Researcher: The surface this antibody Fv covers on its target, an acetyltransferase, spans several strands and their neighbouring loops and helices, mixing charged and nonpolar side chains.

The target is: MFLQHKGTNELVEILDMATLYDPCQKRVMGRSHAGEEMQEPESYLKFEMAFPSGESLPLCWIDPDYRVREKSGKELTYKG

The starting design is: VH: QVQLVQSGAEVKKPGASVKVSCKASGYTFTSHAIHWVRQAPGQGLEWMGYIIIRSGLADYNEKFKGKATMTSDTSASTAYMELSSLRSDDTAVYYCARESRRQPGFAYWGQGTTVTVSS VL: DIVMTQSPSTLSASVGDRVTITCKASQSVNIVLAWYQQKPGKAPKLLISDATKLQSGVPSRFSGSGSGTEFTLTISSLQPDDFATYFCQQGYKLPDTFGQGTKLEIK

The two are predicted to dock like this:
């Protein structure tokens, strides 16, 4: 899976999908595809990532308390 | 250059509240989170939680749920942490901190705010 | 919560010595481990991120190693400025947790 880093617009290859889906883990291991050379894996903050379409990540991947906030009806987009 | 400047020292009585401020400069405030870390006298560091500024979402260490409330004012580039129902064991230095974009760990720290709770 | 245990708690050493501080995690934190230096009355200073990545402006005598559950911070030749307290911190799984600290003292 590829995600986009919002600050740099880099495409980042996600190396551990189980970590991505776990809301208790604020970071995920990824590899940047910026340029022609293979980059070393780095840990990325999930709240700084988006889908390549520009859509924000699901709240259930980021917020351990998402079930409590779900009842408020408030969308959490990380864009403000 | 990134700077985090905190409000001054506070002396409070048990049962009172305190609100510590952390004014950020040198970066786009809404693009980051602010973390809060405490250090009791002669003790180690404890992570209290963080607030994601753009969304206002705050996640707390369970130890501090109900004690701490983290908020922000984006128009003032300032994060806040309020401590309620203060007790003597809330006496500590309270730091705000920010991670670097790609490197975990807190690269930027405020100078610390000493909160003393005594009768 | 992931418990971070540092050893030793206190270390006495002389200028020029090679010093090693160990940090153990109660479960894997992958490489998401940071090392800090703290001097009295000051905020912690980040030395190393992602277990091995030296921060800008940090002298090359500092190095980090490890992954998973065991990590080390090494100072290859101790300088007078290095006498401080050192902390490890995992940022892999919430809540973030710190080790209890290692005080490095002049012998």
């Amino acid at each position: 899976m590829f995600l986009q880093h919002k600050g740099t617009n880099e495409l980042v290859e996600i190396l551990d999908m189980a970590t991505l889906y776990d809301p208790c883990q604020k970071r995920v291991m990824g590899r940047s595809h910026a340029g022609e050379e293979m980059q070393e894996p780095e840990s990325y903050l999930k709240f700084e990532m988006a889908f390549p379409s520009g859509e924000s990540l699901p709240l259930c991947w980021i917020d351990p308390d998402y079930r409590v906030r779900e009842k408020s009806g408030k969308e959490l987009t990380y864009k403000g | 250059q990134v700077q985090l400047v905190q409000s001054g020292a506070e002396v409070k009585k048990p049962g009172a509240s305190v609100k510590v401020s952390c004014k950020a400069s040198g970066y786009t405030f809404t693009s980051h989170a602010i973390h809060w870390v405490r250090q009791a006298p002669g003790q180690g560091l404890e992570w209290m939680g963080y607030i994601i500024i753009r969304s206002g979402l705050a996640d707390y260490n369970e130890k501090f749920k109900g004690k701490a409330t983290m908020t922000s004012d984006t128009s003032a580039s300032t994060a806040y942490m309020e401590l309620s129902s203060l007790r003597s064991d809330d006496t500590a230095v309270y730091y705000c901190a920010r991670e670097s974009r790609r490197q975990p760990g807190f690269a930027y720290w405020g100078q610390g705010t000493t909160v003393t709770v005594s009768s | 919560d992931i418990v971070m245990t540092q050893s030793p708690s206190t270390l006495s050493a002389s200028v020029g010595d090679r010093v090693t501080i160990t940090c153990k995690a109660s479960q894997s934190v992958n490489i998401v481990l940071a090392w800090y230096q703290q001097k009295p009355g000051k905020a912690p200073k980040l030395l190393i991120s992602d277990a091995t990545k030296l921060q800008s402006g940090v002298p090359s005598r500092f190095s980090g190693s490890g992954s998973g559950t065991e990590f080390t911070l090494t100072i290859s030749s101790l300088q007078p400025d290095d006498f401080a307290t050192y902390f490890c911190q995992q940022g892999y799984k919430l809540p973030d947790t710190f080790g209890q600290g290692t005080k490095l003292e002049i012998k």

Modeller: Every structure and binding outcome here is computed rather than measured. H: and L: mark the binder's heavy and light chains, each numbered sequentially, and unprefixed residues belong to the target. Each step is compared with the parent, the best design so far.

Researcher: Does H:p.Glu99Leu/H:p.Gln103Leu impair binding?

Modeller: Yes, predicted binding is impaired, and the parent stays. In CDR-H3, H:Glu99 forms salt bridges with Lys26 and Arg27, while H:Gln103 only grazes Arg27. The variant cannot be placed reliably on the target. Losing an acid beside two basic residues is a plausible cause, though the two mutations are not separated.

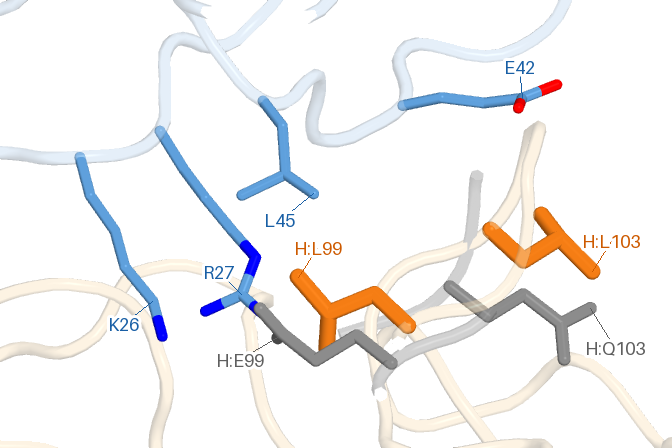
H:p.Glu99Leu/H:p.Gln103Leu is shown with old side chains in gray, new ones in orange, and target residues Lys26, Arg27, Glu42 and Leu45 in blue. Each close-up shows one of several predicted models, with close polar atoms joined by dashes; a bond that most other predictions lack is treated as absent in the text.

Researcher: Is binding better after H:p.Pro104Gln, or not?

Modeller: Better, yes, in the prediction, and this becomes the parent. The CDR-H3 proline rests against Arg27, whereas glutamine hydrogen-bonds to it and, through its backbone, to Ser43. Elsewhere, L:Asn30 meets Met29 and L:Asp50 bonds to the Ser43 backbone, while H:Arg101 leaves Leu-free His5 behind. This polar patch seems to suit a residue that can donate hydrogen bonds, which proline cannot.

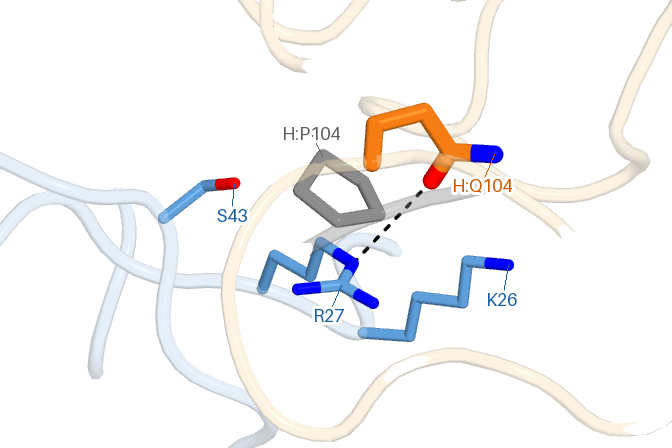
H:p.Pro104Gln is shown with Lys26, Arg27 and Ser43.

Researcher: Does H:p.Arg54Asn/H:p.Ser100Leu lose or gain affinity relative to the parent?

Modeller: It gains predicted affinity, and both mutations carry forward. In CDR-H2, H:Arg54 touches Gly80 but lies near the similarly charged Lys6. Asparagine fits against Lys79 and Gly80 and hydrogen-bonds to the Lys79 backbone. H:Leu100 keeps the serine's backbone bond to Arg27, and H:Gln104 adds a bond to Lys26. Relief of charge repulsion may help, but neither mutation can take sole credit.

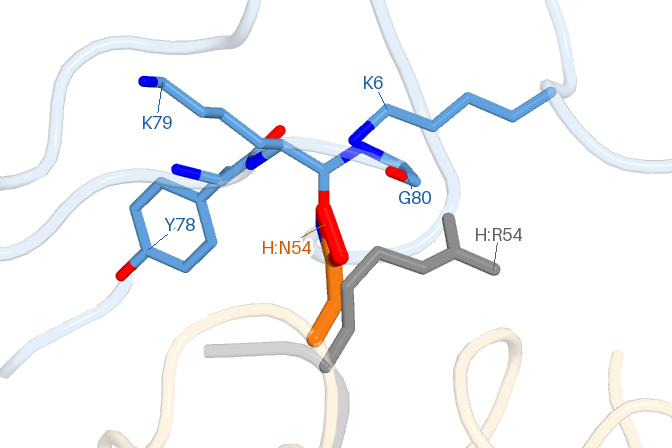
H:p.Arg54Asn is shown with Lys6, Tyr78, Lys79 and Gly80.

Researcher: Does H:p.Glu99Val strengthen or weaken the complex?

Modeller: It greatly weakens the modelled complex and is dropped. In this parent H:Glu99 lies against Leu45; with valine, no dependable binding arrangement emerges. A short, branched, nonpolar side chain presumably fits poorly so near the basic Arg27.

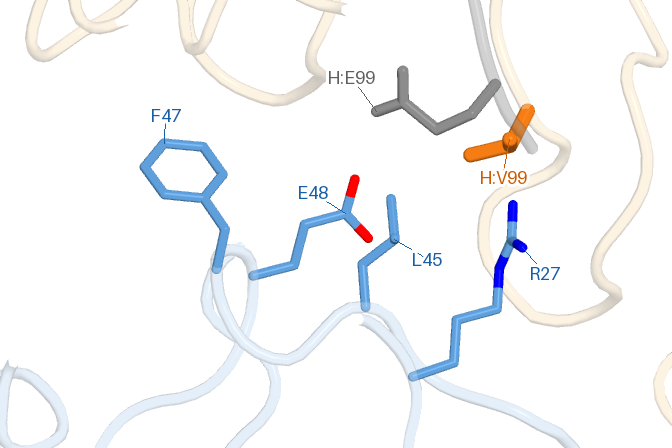
H:p.Glu99Val is shown with Arg27, Leu45, Phe47 and Glu48.

Researcher: Should H:p.Glu99Val/L:p.Tyr92Thr be considered a gain-of-binding variant?

Modeller: No, it loses much of its predicted binding, so the parent stands. H:Glu99 contacts Leu45 and, in CDR-L3, L:Tyr92 leans on Gln25, but the variant's contacts are too uncertain to describe. Valine alone already causes a large loss, so this says little about threonine.

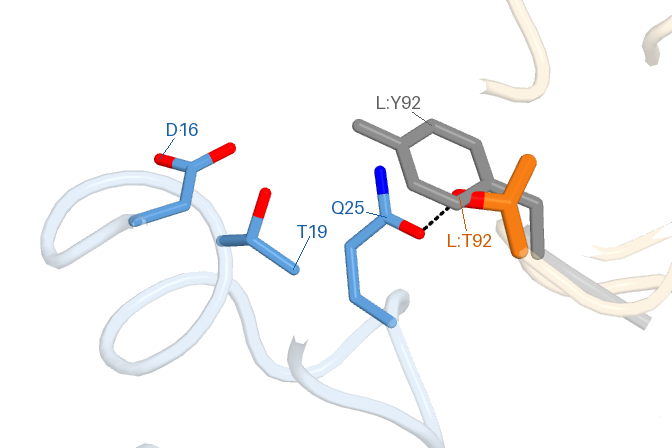
L:p.Tyr92Thr is shown with Asp16, Thr19 and Gln25.

Researcher: Can you tell whether H:p.Glu99His damages the interface?

Modeller: Yes, binding is expected to suffer badly, and glutamate stays. The parent's contact with Leu45 gives way to a complex with no trustworthy geometry. Histidine is polar, but its ring is bulky and carries no negative charge, which suggests that polarity alone is insufficient here.

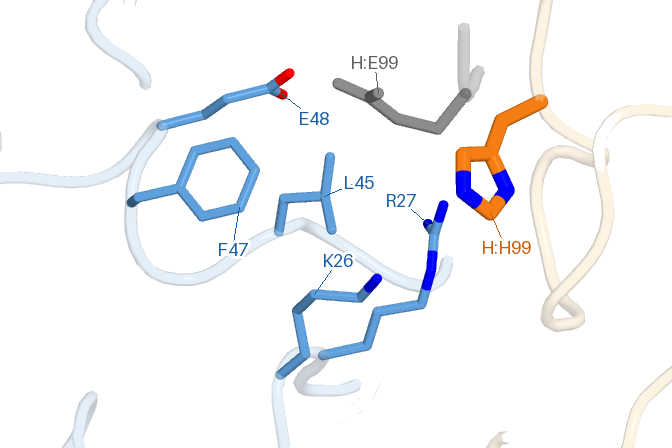
H:p.Glu99His is shown with Lys26, Arg27, Leu45, Phe47 and Glu48.

Researcher: Does H:p.Glu99Gln/H:p.Arg102Asn impair binding?

Modeller: Yes, computed binding is severely impaired, and neither is kept. In the parent, H:Glu99 touches Leu45, while H:Arg102 pairs with Glu10, lies against Glu42 and Tyr44, and bonds backbone to backbone with Ser43. The variant has no reliable placement. Removing two charges from CDR-H3 probably spoils its match to the target, but glutamine's own effect is unknown.

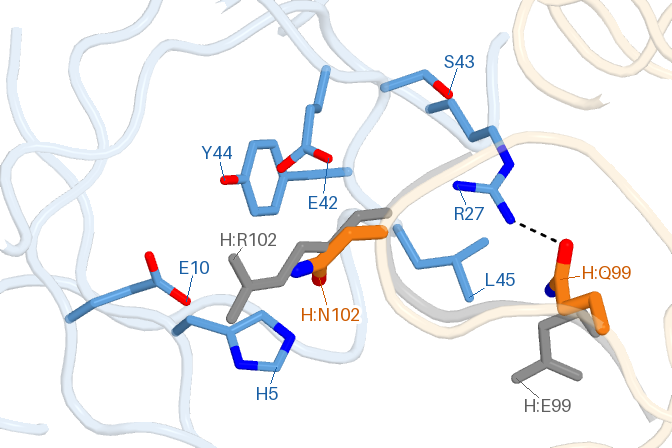
H:p.Glu99Gln/H:p.Arg102Asn is shown with Glu10, Arg27, Glu42, Ser43, Tyr44 and Leu45.

Researcher: Is binding better after H:p.Arg101Ser, or not?

Modeller: Far better, the prediction says, making this the new parent. Arginine forms a salt bridge with Glu48. Serine hydrogen-bonds to Glu48 instead, keeps the backbone bond to Arg27, and adds one between its backbone and that of Leu45. Lys26 loses contacts with H:Tyr50, H:Gln104 and L:Gly91. The smaller residue may let CDR-H3 settle against the target strand, outweighing those losses.

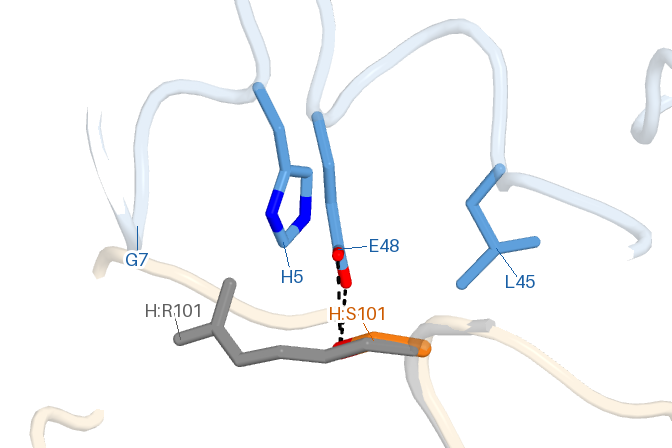
H:p.Arg101Ser is shown with His5, Gly7, Leu45 and Glu48.

Researcher: Does H:p.Ala33Asp/H:p.Gln103Ser lose or gain affinity?

Modeller: It gains modelled affinity, and both join the parent. In CDR-H1, H:Asp33 sits against Phe47 as alanine does. H:Ser103 retains the backbone bond to Arg27 and takes over from H:Arg102 in pairing with the Ser43 backbone. H:Arg102 now reaches His5, L:Asp50 bonds to the Ser43 backbone, and the L:Tyr92 backbone bonds to Gln25. The contacts point toward serine, although this step alone cannot assign credit.

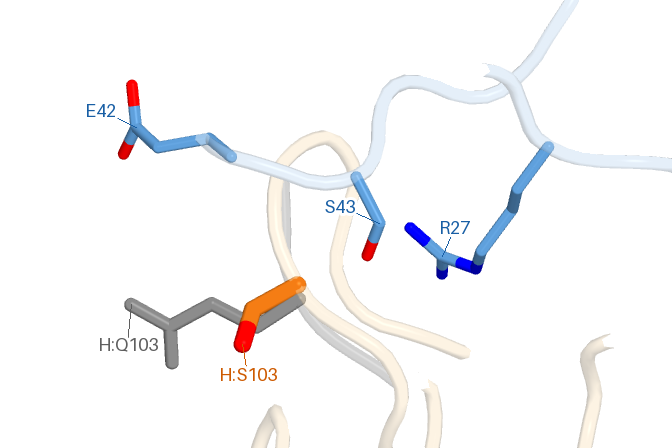
H:p.Gln103Ser is shown with Arg27, Glu42 and Ser43.

Researcher: Does H:p.Asn54Val/H:p.Ser103Asp strengthen or weaken the complex?

Modeller: It weakens the predicted complex sharply and is set aside. H:Asn54 bonds to the backbones of Lys79 and Gly80, and H:Ser103 uses its own backbone to hold Arg27 and Ser43. The variant yields no credible arrangement. Valine's side chain cannot hydrogen-bond, and aspartate might be repelled by Glu42; either could contribute.

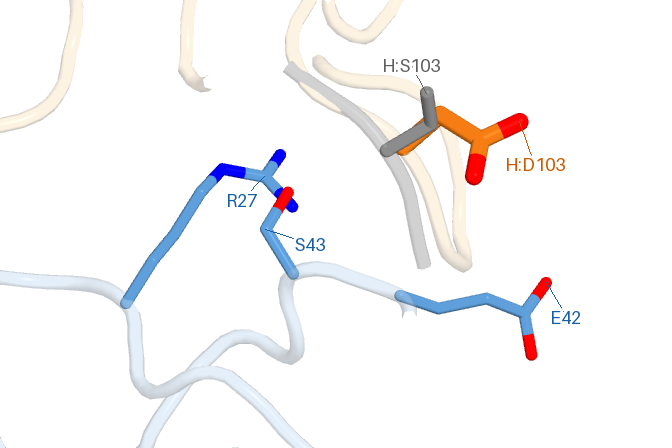
H:p.Ser103Asp is laid onto the parent's pose beside Arg27, Glu42 and Ser43.

Researcher: Should H:p.Asn54Gln/L:p.Tyr92Lys count as a gain-of-binding variant?

Modeller: No, it loses predicted binding, and the parent remains. H:Gln54 touches Gly80 without asparagine's hydrogen bonds to the target backbone. L:Lys92 still bonds to Gln25 but lacks tyrosine's packing and backbone bond, and L:Lys93 loses its salt bridge with Asp22. Glutamine may be too long, or the aromatic ring may be missed.

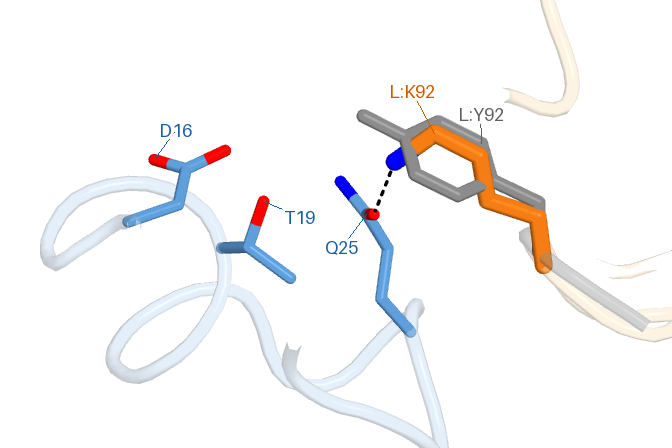
L:p.Tyr92Lys is shown with Asp16, Thr19 and Gln25.

Researcher: Would H:p.Ser103Asn/L:p.Asp96Trp damage the interface?

Modeller: Yes, binding is expected to suffer heavily, so neither carries forward. The parent has the H:Ser103 backbone bonds to Arg27 and Ser43, plus a salt bridge from L:Asp96 in CDR-L3 to Lys26. How the variant would sit is unresolved. Tryptophan removes a charge partner and adds bulk, while asparagine might crowd the strand.

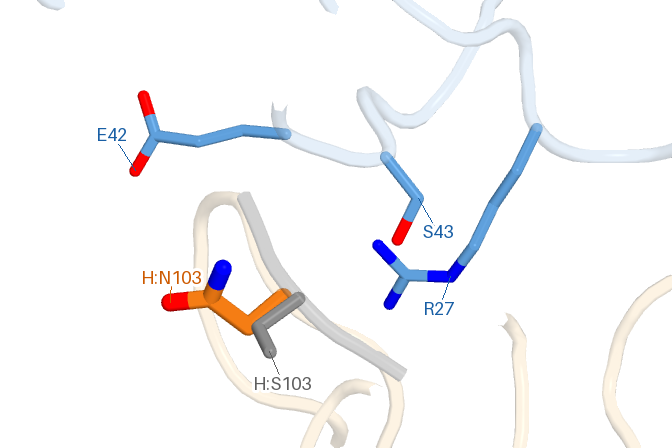
H:p.Ser103Asn is laid onto the parent's pose beside Arg27, Glu42 and Ser43.

Researcher: Does H:p.Arg102Trp impair binding?

Modeller: Yes, modelled binding is greatly impaired, and arginine stays. Tryptophan still contacts His5 and Tyr44 but gives up the salt bridges with Glu10 and Glu42 and the hydrogen bond to Tyr44. The light chain gains packing at Met29 and Gln25, yet loses its Asp22 salt bridge and a backbone bond to Gln25. Bulk apparently cannot replace a positive charge at this acidic patch.

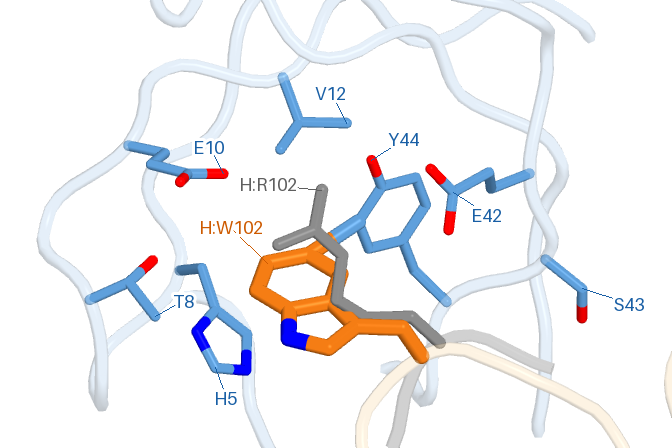
H:p.Arg102Trp is shown with His5, Glu10, Glu42 and Tyr44.

Researcher: Is binding better after H:p.Asp33Ala, or not?

Modeller: Not better; predicted binding is about unchanged, so the parent keeps aspartate. Both residues rest against Phe47, and the loss of the L:Tyr92 backbone bond to Gln25 has little apparent cost. This reversal implies that H:p.Gln103Ser supplies the gain in the earlier paired step.

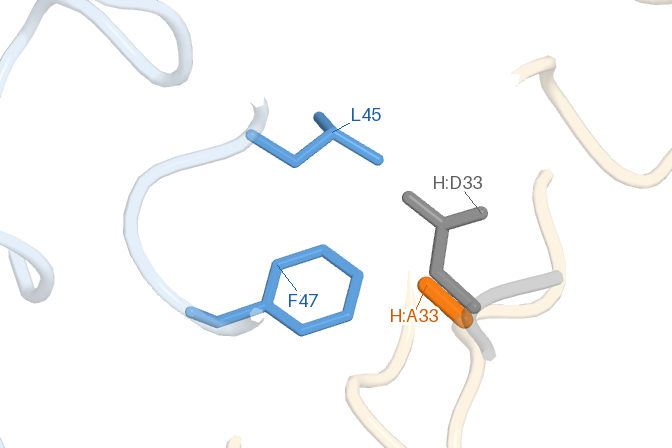
H:p.Asp33Ala is shown with Leu45 and Phe47.

Researcher: Does H:p.Asp59Leu/H:p.Arg102Trp lose or gain affinity?

Modeller: It loses a great deal of computed affinity and is dropped. In CDR-H2, H:Asp59 touches Pro64 and lies near another acid, Asp65. Leucine removes that pairing of like charges and contacts Asp63 and Pro64. H:Trp102 meets His5, Thr8 and Tyr44, but the Glu10 and Glu42 salt bridges vanish again, as do the same light-chain bonds. Tryptophan alone causes a large loss, so leucine's effect is unclear beyond offering no rescue.

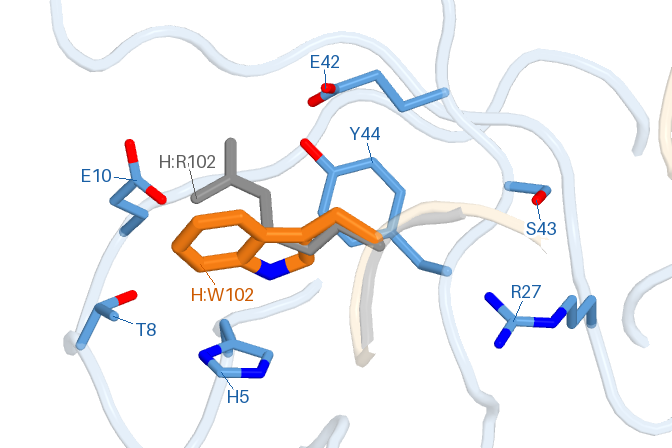
H:p.Arg102Trp is shown with His5, Thr8, Glu10, Glu42 and Tyr44.

Researcher: Does L:p.Leu94Ile strengthen or weaken the complex?

Modeller: It weakens the predicted complex, and leucine stays. Both residues nestle against Cys24 and pair with its backbone, but isoleucine also presses on Lys26, as H:His35 and H:Tyr50 now do. The salt bridge from H:Glu99 to Lys26 disappears, along with the L:Tyr92 backbone bond to Gln25. Branching nearer the backbone may nudge Lys26 away from that charge partner.

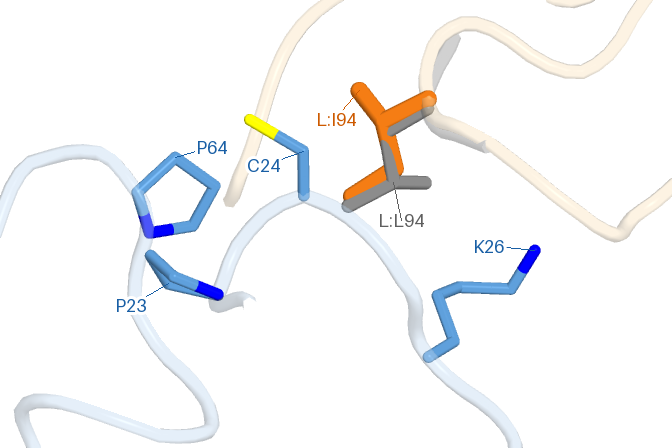
L:p.Leu94Ile is shown with Pro23, Cys24, Lys26 and Pro64.

Researcher: Which design ranks best overall?

Modeller: The one carrying H:p.Ala33Asp/H:p.Arg54Asn/H:p.Ser100Leu/H:p.Arg101Ser/H:p.Gln103Ser/H:p.Pro104Gln, with the light chain unchanged. It is predicted to bind far better than the start, and its interface is modelled with confidence.

Its sequence is: VH: QVQLVQSGAEVKKPGASVKVSCKASGYTFTSHDIHWVRQAPGQGLEWMGYIIINSGLADYNEKFKGKATMTSDTSASTAYMELSSLRSDDTAVYYCARELSRSQGFAYWGQGTTVTVSS VL: DIVMTQSPSTLSASVGDRVTITCKASQSVNIVLAWYQQKPGKAPKLLISDATKLQSGVPSRFSGSGSGTEFTLTISSLQPDDFATYFCQQGYKLPDTFGQGTKLEIK

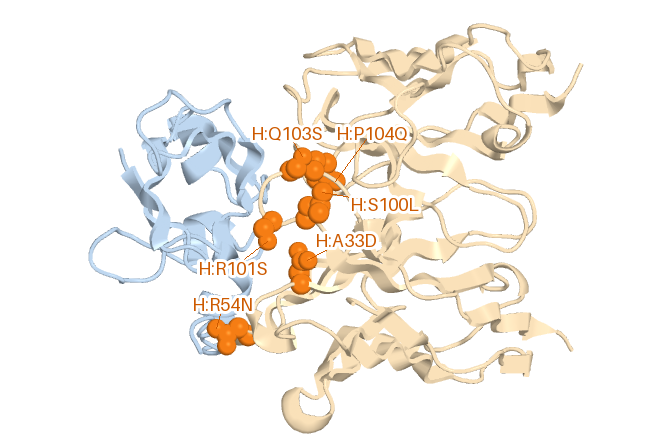
The whole final complex is shown with the target in pale blue, the binder in pale orange, and side chains that differ from the start as orange spheres.

Researcher: What does this target want from a binder?

Modeller: The predictions favor matched charges around CDR-H3: H:Glu99 facing Lys26 and Arg27, H:Arg102 facing Glu10 and Glu42, and probably L:Asp96 beside Lys26. They also favor small serines at H:101 and H:103, where the loop pairs with the backbone of Leu45 and Ser43, and a hydrogen-bonding glutamine at H:104.

Around that core, they prefer leucine at L:94 against Cys24. A short amide at H:54 for the Lys79 and Gly80 backbone and tyrosine at L:92 for Gln25 look suitable, though that evidence comes from paired mutations. H:33 accepts either alanine or aspartate against Phe47. The changes they disfavor are swapping H:Glu99 for a nonpolar residue or histidine, trading the charge of H:Arg102 for aromatic bulk, and crowding Lys26.